# A minibinder against the helical surface of YlbF

The binder covers a largely helical surface on YlbF, a cell fate regulator of the YheA/YmcA/DUF963 family from Eubacteriaceae. This surface combines a methionine-rich face, a hydrophobic patch with aromatic residues, and charged borders. All structures and binding effects described here are computed, and none has been measured.

Target sequence: MKNIYDEAHNLAQAIKESPEGQRFREAQDRLKASPDSERMAKDFFAKQMMVQTRQMMGQELSQEEIADFNIQATAVMGNPDVAQYIQAQMAFITIYQDVLKIVNDAAGIDMDFFGNAGA

Starting binder, 87 residues: SEDLAEWVAKAALRLMDEVDDAESGEEAKEIIKAYRKEFKPELFERYASGEITDKEFKALKKVMKLAFLYAYFIALEIAEREEEERQ

A model of the two together, with the target as the first chain:
């Protein structure tokens, strides 16, 4: 009979050792070595959230908002540490969500980020 | 009159800044817990009262879900480095 806590520890270790986990850890380390790059990444993430929220709500972006986003996106693409970090972050979030889906589907549980069962 | 898109983006940025500045993994986790305790009831109250629409509620929830996930990974990274330093 399998011990669920042993398997959970094995899963946690597999996530840490995954290519996505390792790349994310490495990208985090490079980003933290540069406060300017770290600030750029956070500012871009916040801008993406604002843009995504407007789009999901059916709101138009102003010409100023589009210009600001394009400027930040260009700066990000020109900074390899920030660009690699964003790519690694998205890849890691994807595998983490895939793993959570497998566990939730097997258990018949629907949990969100807020720790509640269901919406 | 409140710009919900700007509001959520500012909340996410503040969360990330505070978690990055935490002195320990435990402090980082307490910061995330505090934000969750404040944000979640406010969001649901606005939705239940009709202040925000279904579409707005779903957008804010999805965006903050990503912000909390990012913050949790930072907190775990801080905690892991503390453990490595003890070994």
């Amino acid at each position: 009979m399998k011990n669920i806590y042993d398997e959970a520890h094995n899963l946690a270790q597999a996530i840490k050792e995954s290519p996505e986990g390792q790349r994310f850890r490495e990208a985090q380390d490079r980003l933290k070595a540069s406060p300017d790059s770290e600030r750029m990444a956070k500012d871009f993430f916040a801008k993406q959230m604002m843009v995504q929220t407007r789009q999901m709500m059916g709101q138009e972006l102003s010409q100023e908002e589009i210009a600001d986003f394009n400027i930040q996106a260009t700066a990000v693409m020109g900074n390899p540490d920030v660009a690699q970090y964003i790519q690694a972050q998205m890849a890691f979030i994807t595998i983490y969500q895939d793993v959570l889906k497998i566990v939730n589907d097997a258990a018949g549980i629907d949990m969100d980020f807020f720790g509640n069962a269901g919406a | 009159s409140e710009d919900l898109a700007e509001w959520v983006a500012k909340a996410a940025l503040r969360l990330m800044d505070e978690v990055d500045d935490a002195e320990s993994g435990e402090e980082a986790k307490e910061i995330i817990k505090a934000y969750r305790k404040e944000f979640k009831p406010e969001l649901f109250e606005r939705y239940a009262s009709g202040e925000i629409t279904d579409k707005e509620f779903k957008a804010l929830k999805k965006v903050m879900k990503l912000a909390f996930l990012y913050a949790y990974f930072i907190a775990l990274e801080i905690a892991e480095r503390e453990e490595e330093e003890r070994q």

Each candidate is compared with the parent sequence, the best design so far.

## Helix 1 and the middle of helix 3

The first candidate combines E6K, D20E and K61Y, and its predicted affinity falls. Binder K6 brings a positive charge near target R54. Binder E20 keeps the aspartate's salt bridge to target K42 but loses the one to K32, while binder Y61 gives up the lysine's contact with target F114. Any of these could contribute.

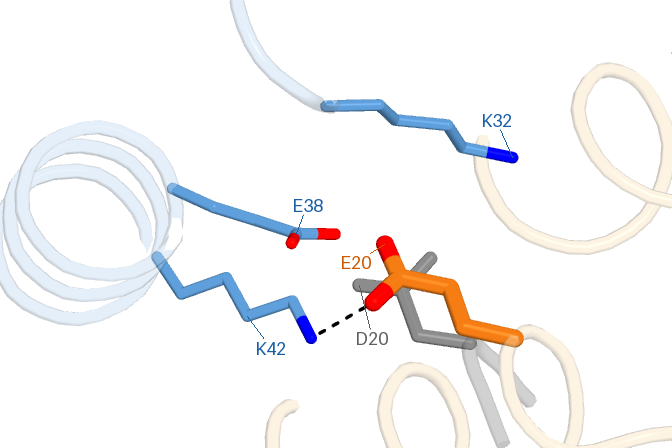
D20E beside target K32, E38 and K42, with the old side chain in gray, the new one in orange and target residues in blue. These views use one predicted model apiece and draw its polar contacts as dashes; the discussion ignores those that don't recur across predictions.

After L66F, computed binding is far worse than the parent's. The leucine only grazes target F45 and Q52, whereas the phenylalanine rests against target M49. The binder also moves, separating its D3, A5 and V8 from target R54, M50 and T53, respectively. The ring seems to gain its contact at the expense of helix 1.

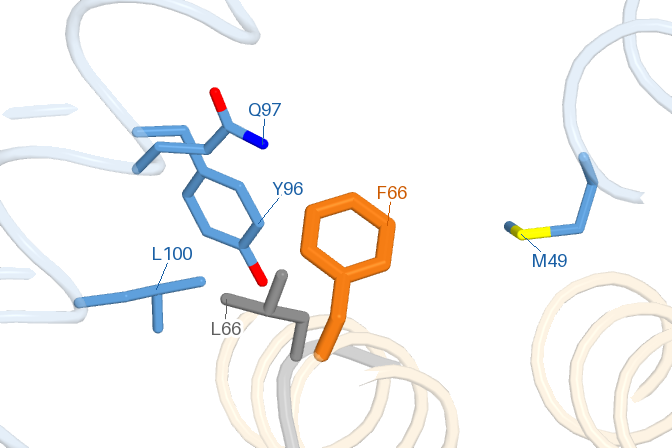
L66F with target M49, Y96, Q97 and L100, the old binder overlaid on the new pose.

E6A is predicted to leave the binder holding about as tightly as before. The glutamate merely brushes target M50 and R54, and the alanine still brushes M50, so the acidic side chain appears dispensable.

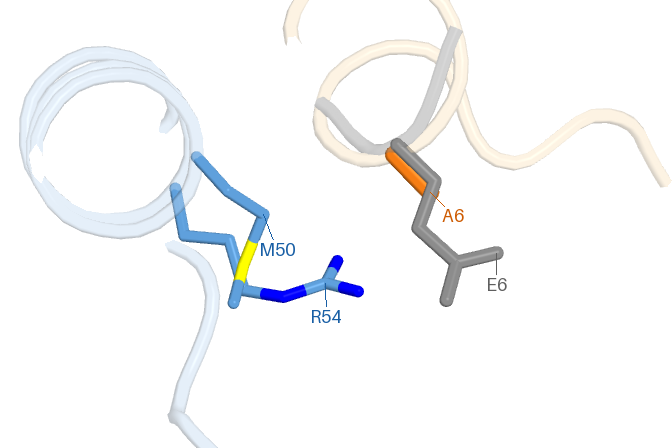
E6A near target M50 and R54.

## The hydrophobic patch and the charged borders

L69N counts as a loss for predicted binding. The binder's leucine nestles against target I93, Y96 and F113, while asparagine finds no lasting partner. A polar amide is probably a poor substitute for hydrocarbon on this patch.

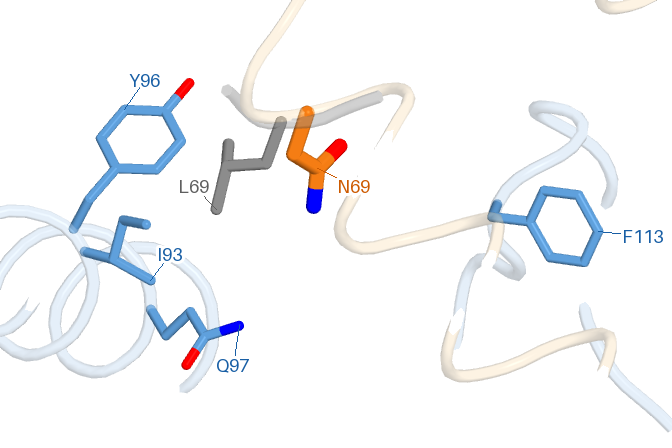
L69N with target I93, Y96, Q97 and F113.

With D20E, L69K and R81K in place, modelled binding is much weaker. The complex has no reliable predicted arrangement, so its contacts cannot be read. A charged lysine facing the hydrophobic patch is a plausible cause, but it is not tested alone.

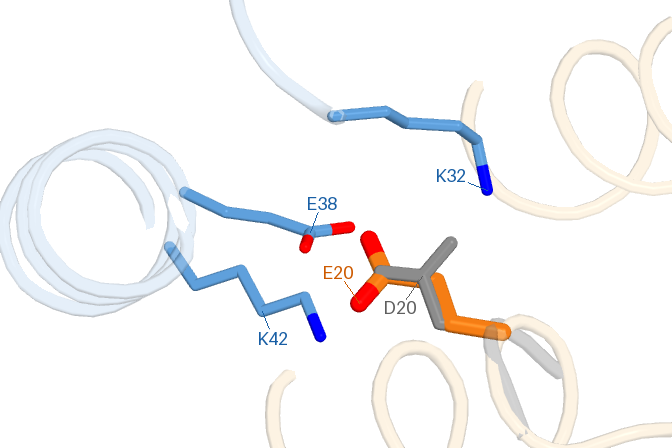
D20E near target K32, E38 and K42, the variant overlaid on the earlier design's pose.

The model suggests that K40R, R81K and E84L together leave interface strength about the same. Binder K40 touches target F114 and hydrogen-bonds to N116, whereas arginine only skims target G115. Binder positions 81 and 84 lose their salt bridges to target D29 and R25, respectively. These links may be worth little, although relieving repulsion between binder R81 and target R25 could offset their loss.

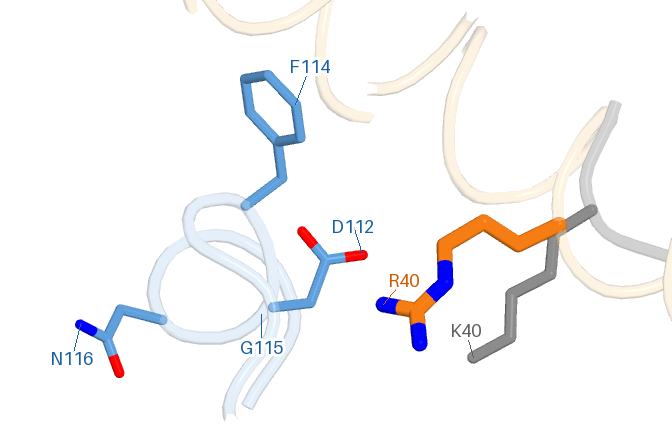
K40R beside target D112, F114, G115 and N116.

D3T, K40D and R81K sharply lower predicted affinity. Binder T3 loses the salt bridge to target R54, binder D40 has no stable contact, and binder K81 still pairs with target D29. Since the previous candidate tolerates K81 and the loss of K40's contacts, the likelier causes are the missing bridge at position 3 or the charge reversal at 40.

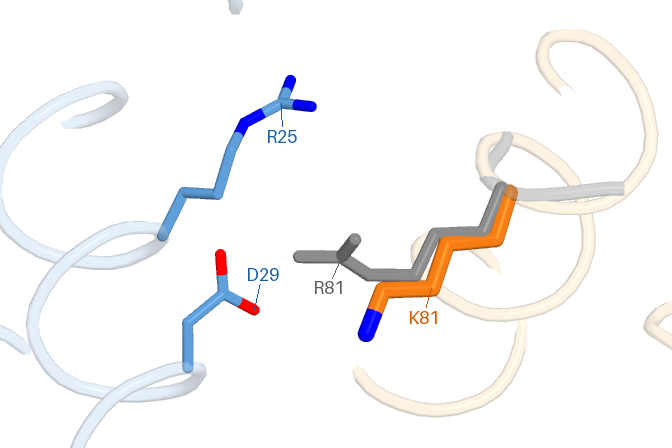
R81K with target R25 and D29.

Following K58Y, K61F and L69Y, binding is computed to be worse than the parent's. Binder Y58 leans on target M56, though binder K55 loses that contact, and binder F61 retains target F114. Binder Y69 keeps target Y96 but trades I93 and F113 for Q97 and L100. The tyrosine may fit less well than leucine, but its effect is not isolated.

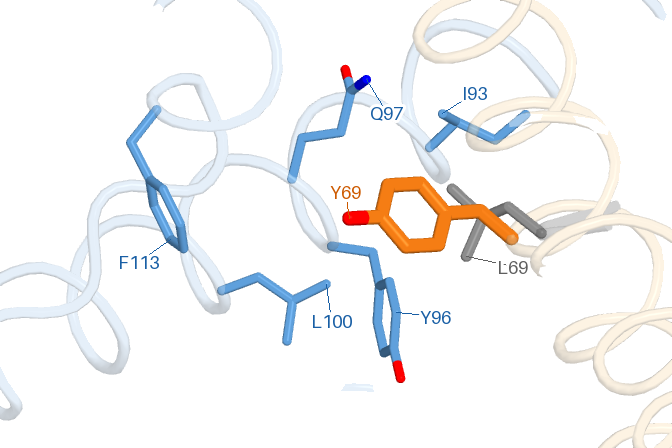
L69Y among target I93, Y96, Q97, L100 and F113.

## The methionine-rich face

A67G is predicted to make the binder hold more tightly, and this candidate becomes the parent sequence. Removing the methyl group reduces contact with target M49, while binder L60 gains target M57. That gain also appears in unsuccessful candidates, so the contacts do not explain the result. Glycine usually destabilizes a helix, but here it may leave useful room beside the methionine.

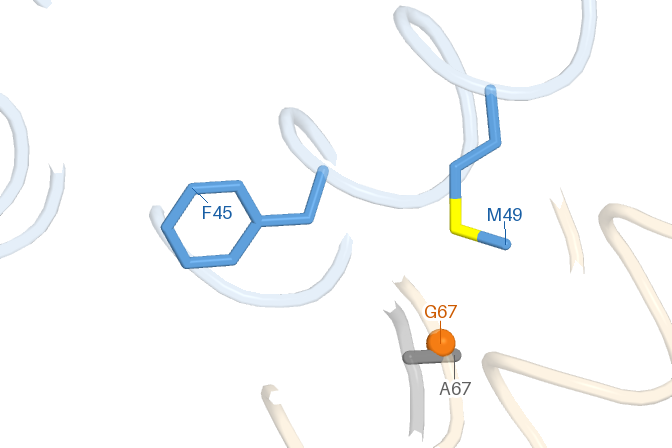
A67G near target F45 and M49.

L60Y is a heavy loss for computed binding. The parent's leucine lies against target M57, but with tyrosine the model cannot place the binder with confidence. The larger, stiffer side chain may not fit.

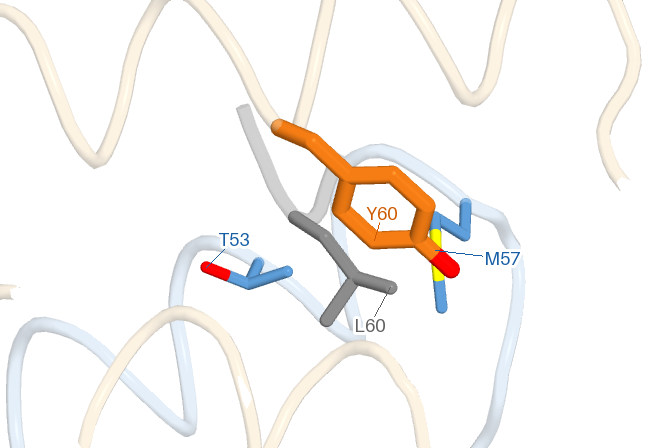
L60Y beside target T53 and M57.

With A59L, expected binding is far weaker than the parent's. The alanine touches target M56 and M57, while leucine keeps only M56. Binder K55 loses both methionines, and binder V8 loses target T53. The added bulk probably holds the helices apart.

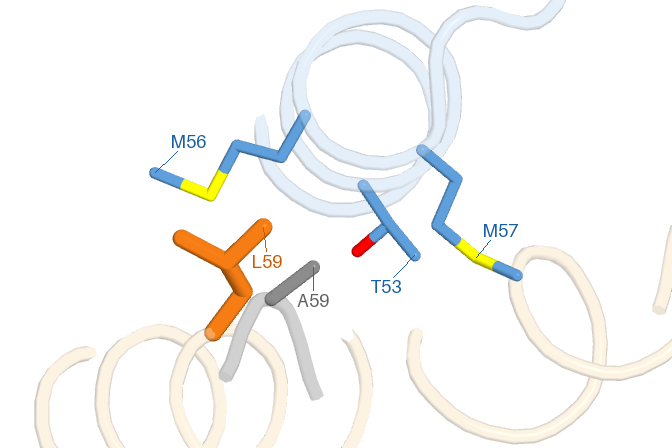
A59L with target T53, M56 and M57.

In the model, A9Y, V63Y and L69Y greatly weaken the interface. Binder Y9 adds target A46 and K47 to its M50 contact, binder Y63 exchanges target M49 for M56, and binder Y69 extends to target Q97 and L100. Meanwhile binder A5 and V8 lose target M50 and T53, respectively. The rings together seem to obstruct close packing.

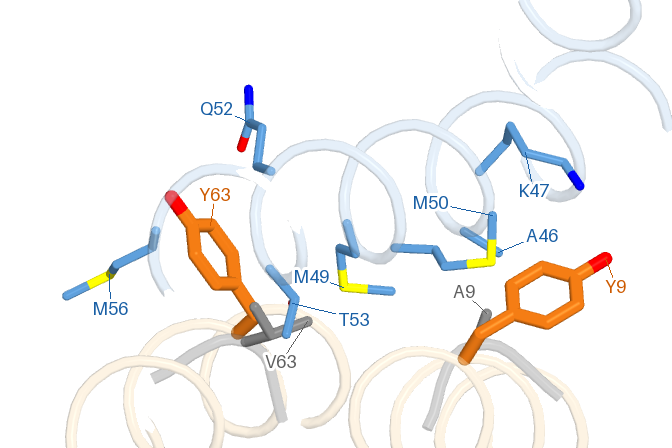
V63Y and A9Y with target A46, K47, M49, M50, Q52, T53 and M56.

D20E, A59V and L69G markedly reduce predicted affinity. Binder E20 loses the salt bridges to target K32 and K42, and binder G69 leaves target I93, keeping only a faint contact with Y96. Binder V59 retains target M56 and M57, but the binder sits differently and its A5 and V8 again lose their partners. The responsibility cannot be divided among the changes.

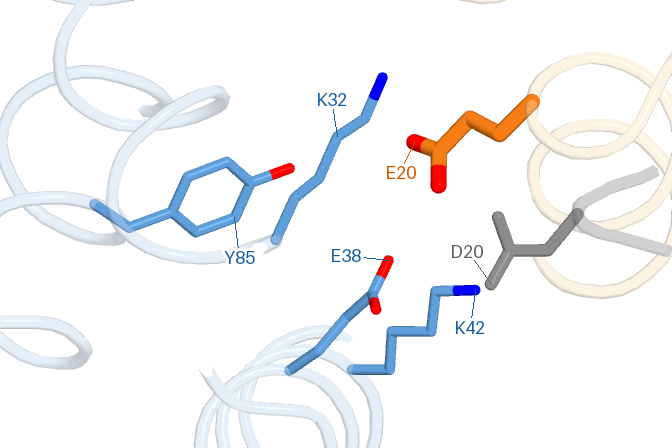
D20E near target K32, E38, K42 and Y85.

## Contacts along helices 1 and 3

After R81K alone, modelled binding is on par with the parent's. In this parent the arginine lies against the similarly charged target K32, while lysine forms a salt bridge with target D29. The pairing looks better, but an exposed salt bridge competes with water and often adds little.

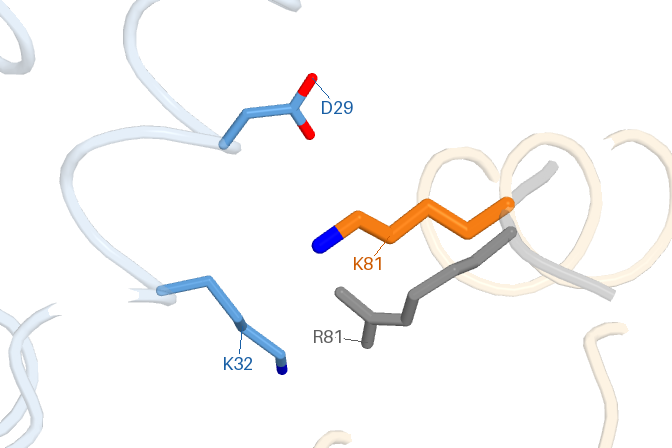
R81K with target D29 and K32.

Y70F is expected to loosen the binder's hold. Both rings contact target F45 and Q89, but phenylalanine exchanges target M49 for I93, which binder L69 then loses. The hydroxyl may help position the ring, although no hydrogen bond is evident to account for this.

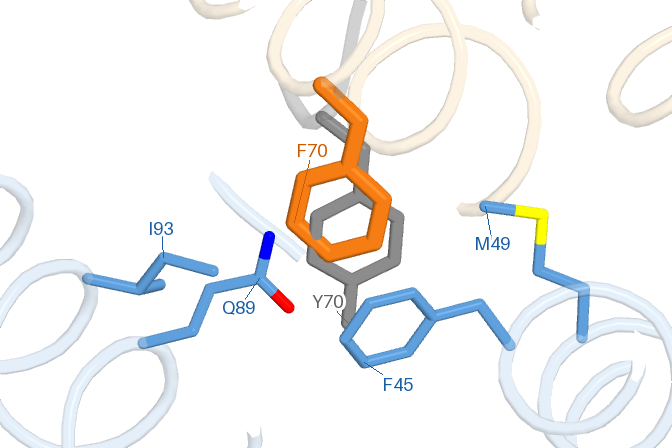
Y70F among target F45, M49, Q89 and I93.

K55R, V63M and R81K are together neutral for predicted binding. Binder R55 keeps target M56 and M57 and adds a hydrogen bond to the M56 backbone, while binder K81 again pairs with target D29. Binder M63 contacts target M49, Q52 and T53 just as valine does, suggesting room for a flexible chain.

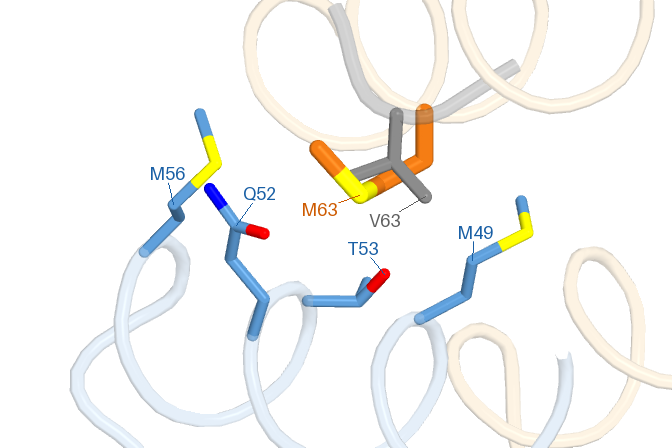
V63M with target M49, Q52, T53 and M56.

With A9S, computed binding is about the same as the parent's. Serine preserves the contact with target M50 and also reaches A46. It is close to alanine in size, which probably explains the tolerance.

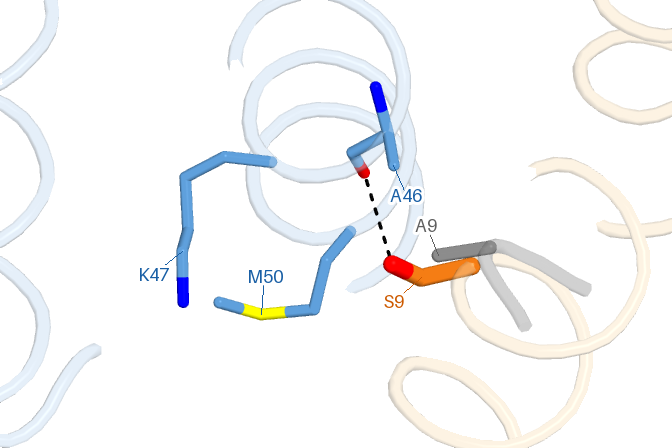
A9S near target A46, K47 and M50.

The model indicates that A9F severely weakens the interface. The ring adds target A46 and K47 to the M50 contact, but binder V8 loses target T53 and binder L13 loses target K42. Alongside the serine result, this suggests that size matters more than polarity at binder position 9.

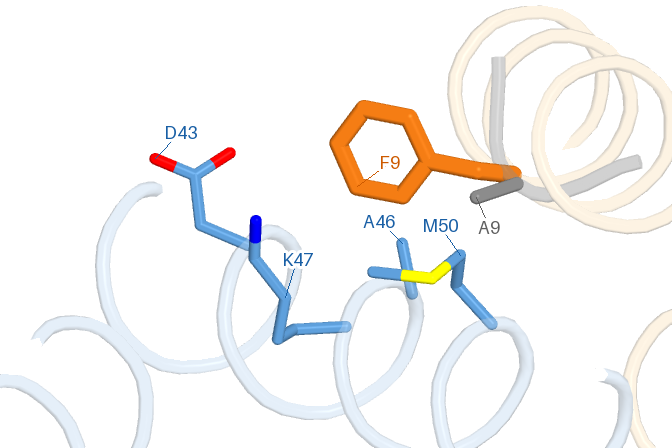
A9F with target D43, A46, K47 and M50.

L4W, V63Q and E77Y improve predicted affinity, and the candidate becomes the parent sequence. Binder Q63 fits against target M49, T53 and M56 and, unlike valine, hydrogen-bonds to T53 and the M49 backbone. Binder Y77 removes a negative charge near target D29, hydrogen-bonds to that residue, and lies along target R25, Q28 and K32. Binder W4 has less contact with target M57 than leucine does. The contacts point toward Q63 and Y77, but no variant separates the three changes.

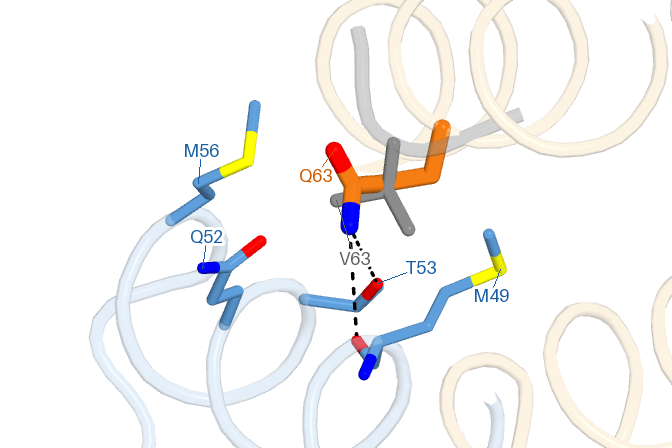
V63Q with target M49, Q52, T53 and M56.

## The whole interface

The best design carries A67G together with L4W, V63Q and E77Y. It is predicted to bind far better than the starting binder, and its interface is modelled with confidence.

Final sequence: SEDWAEWVAKAALRLMDEVDDAESGEEAKEIIKAYRKEFKPELFERYASGEITDKEFKALKKQMKLGFLYAYFIALYIAEREEEERQ

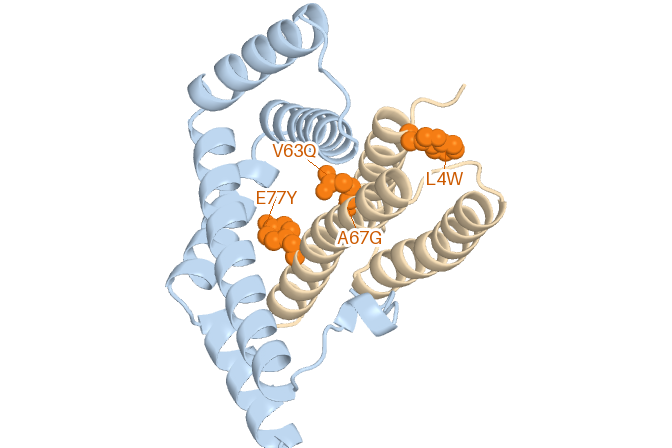
The final complex, with the target in pale blue, the binder in pale orange and side chains that differ from the start as orange spheres.

Against target M49, M50, T53, M56 and M57, the predictions favor a close fit: alanine or serine at binder position 9, alanine at 59, glycine at 67 and leucine at 60 and 66. Binder A5 and V8 help seat helix 1, and each candidate seen to lose the contact between binder V8 and target T53 fares far worse. Binder position 63 accepts valine or methionine, while the best design uses glutamine to combine packing with hydrogen bonds.

Around target F24, F45, Q89, F92 and I93, the predictions favor keeping binder L69, Y70 and F73, although F73 is never varied. At the charged borders, the best design retains acidic binder D3, D17 and D20 opposite the target's basic residues and places Y77 beside target D29. Binder positions 6, 81 and 84 appear more forgiving.

The predictions argue against bulkier side chains at binder positions 9, 59, 60 and 66, a polar replacement for L69, and removal of the Y70 hydroxyl. On this surface, they favor side chains that fit without disturbing their neighbors' contacts.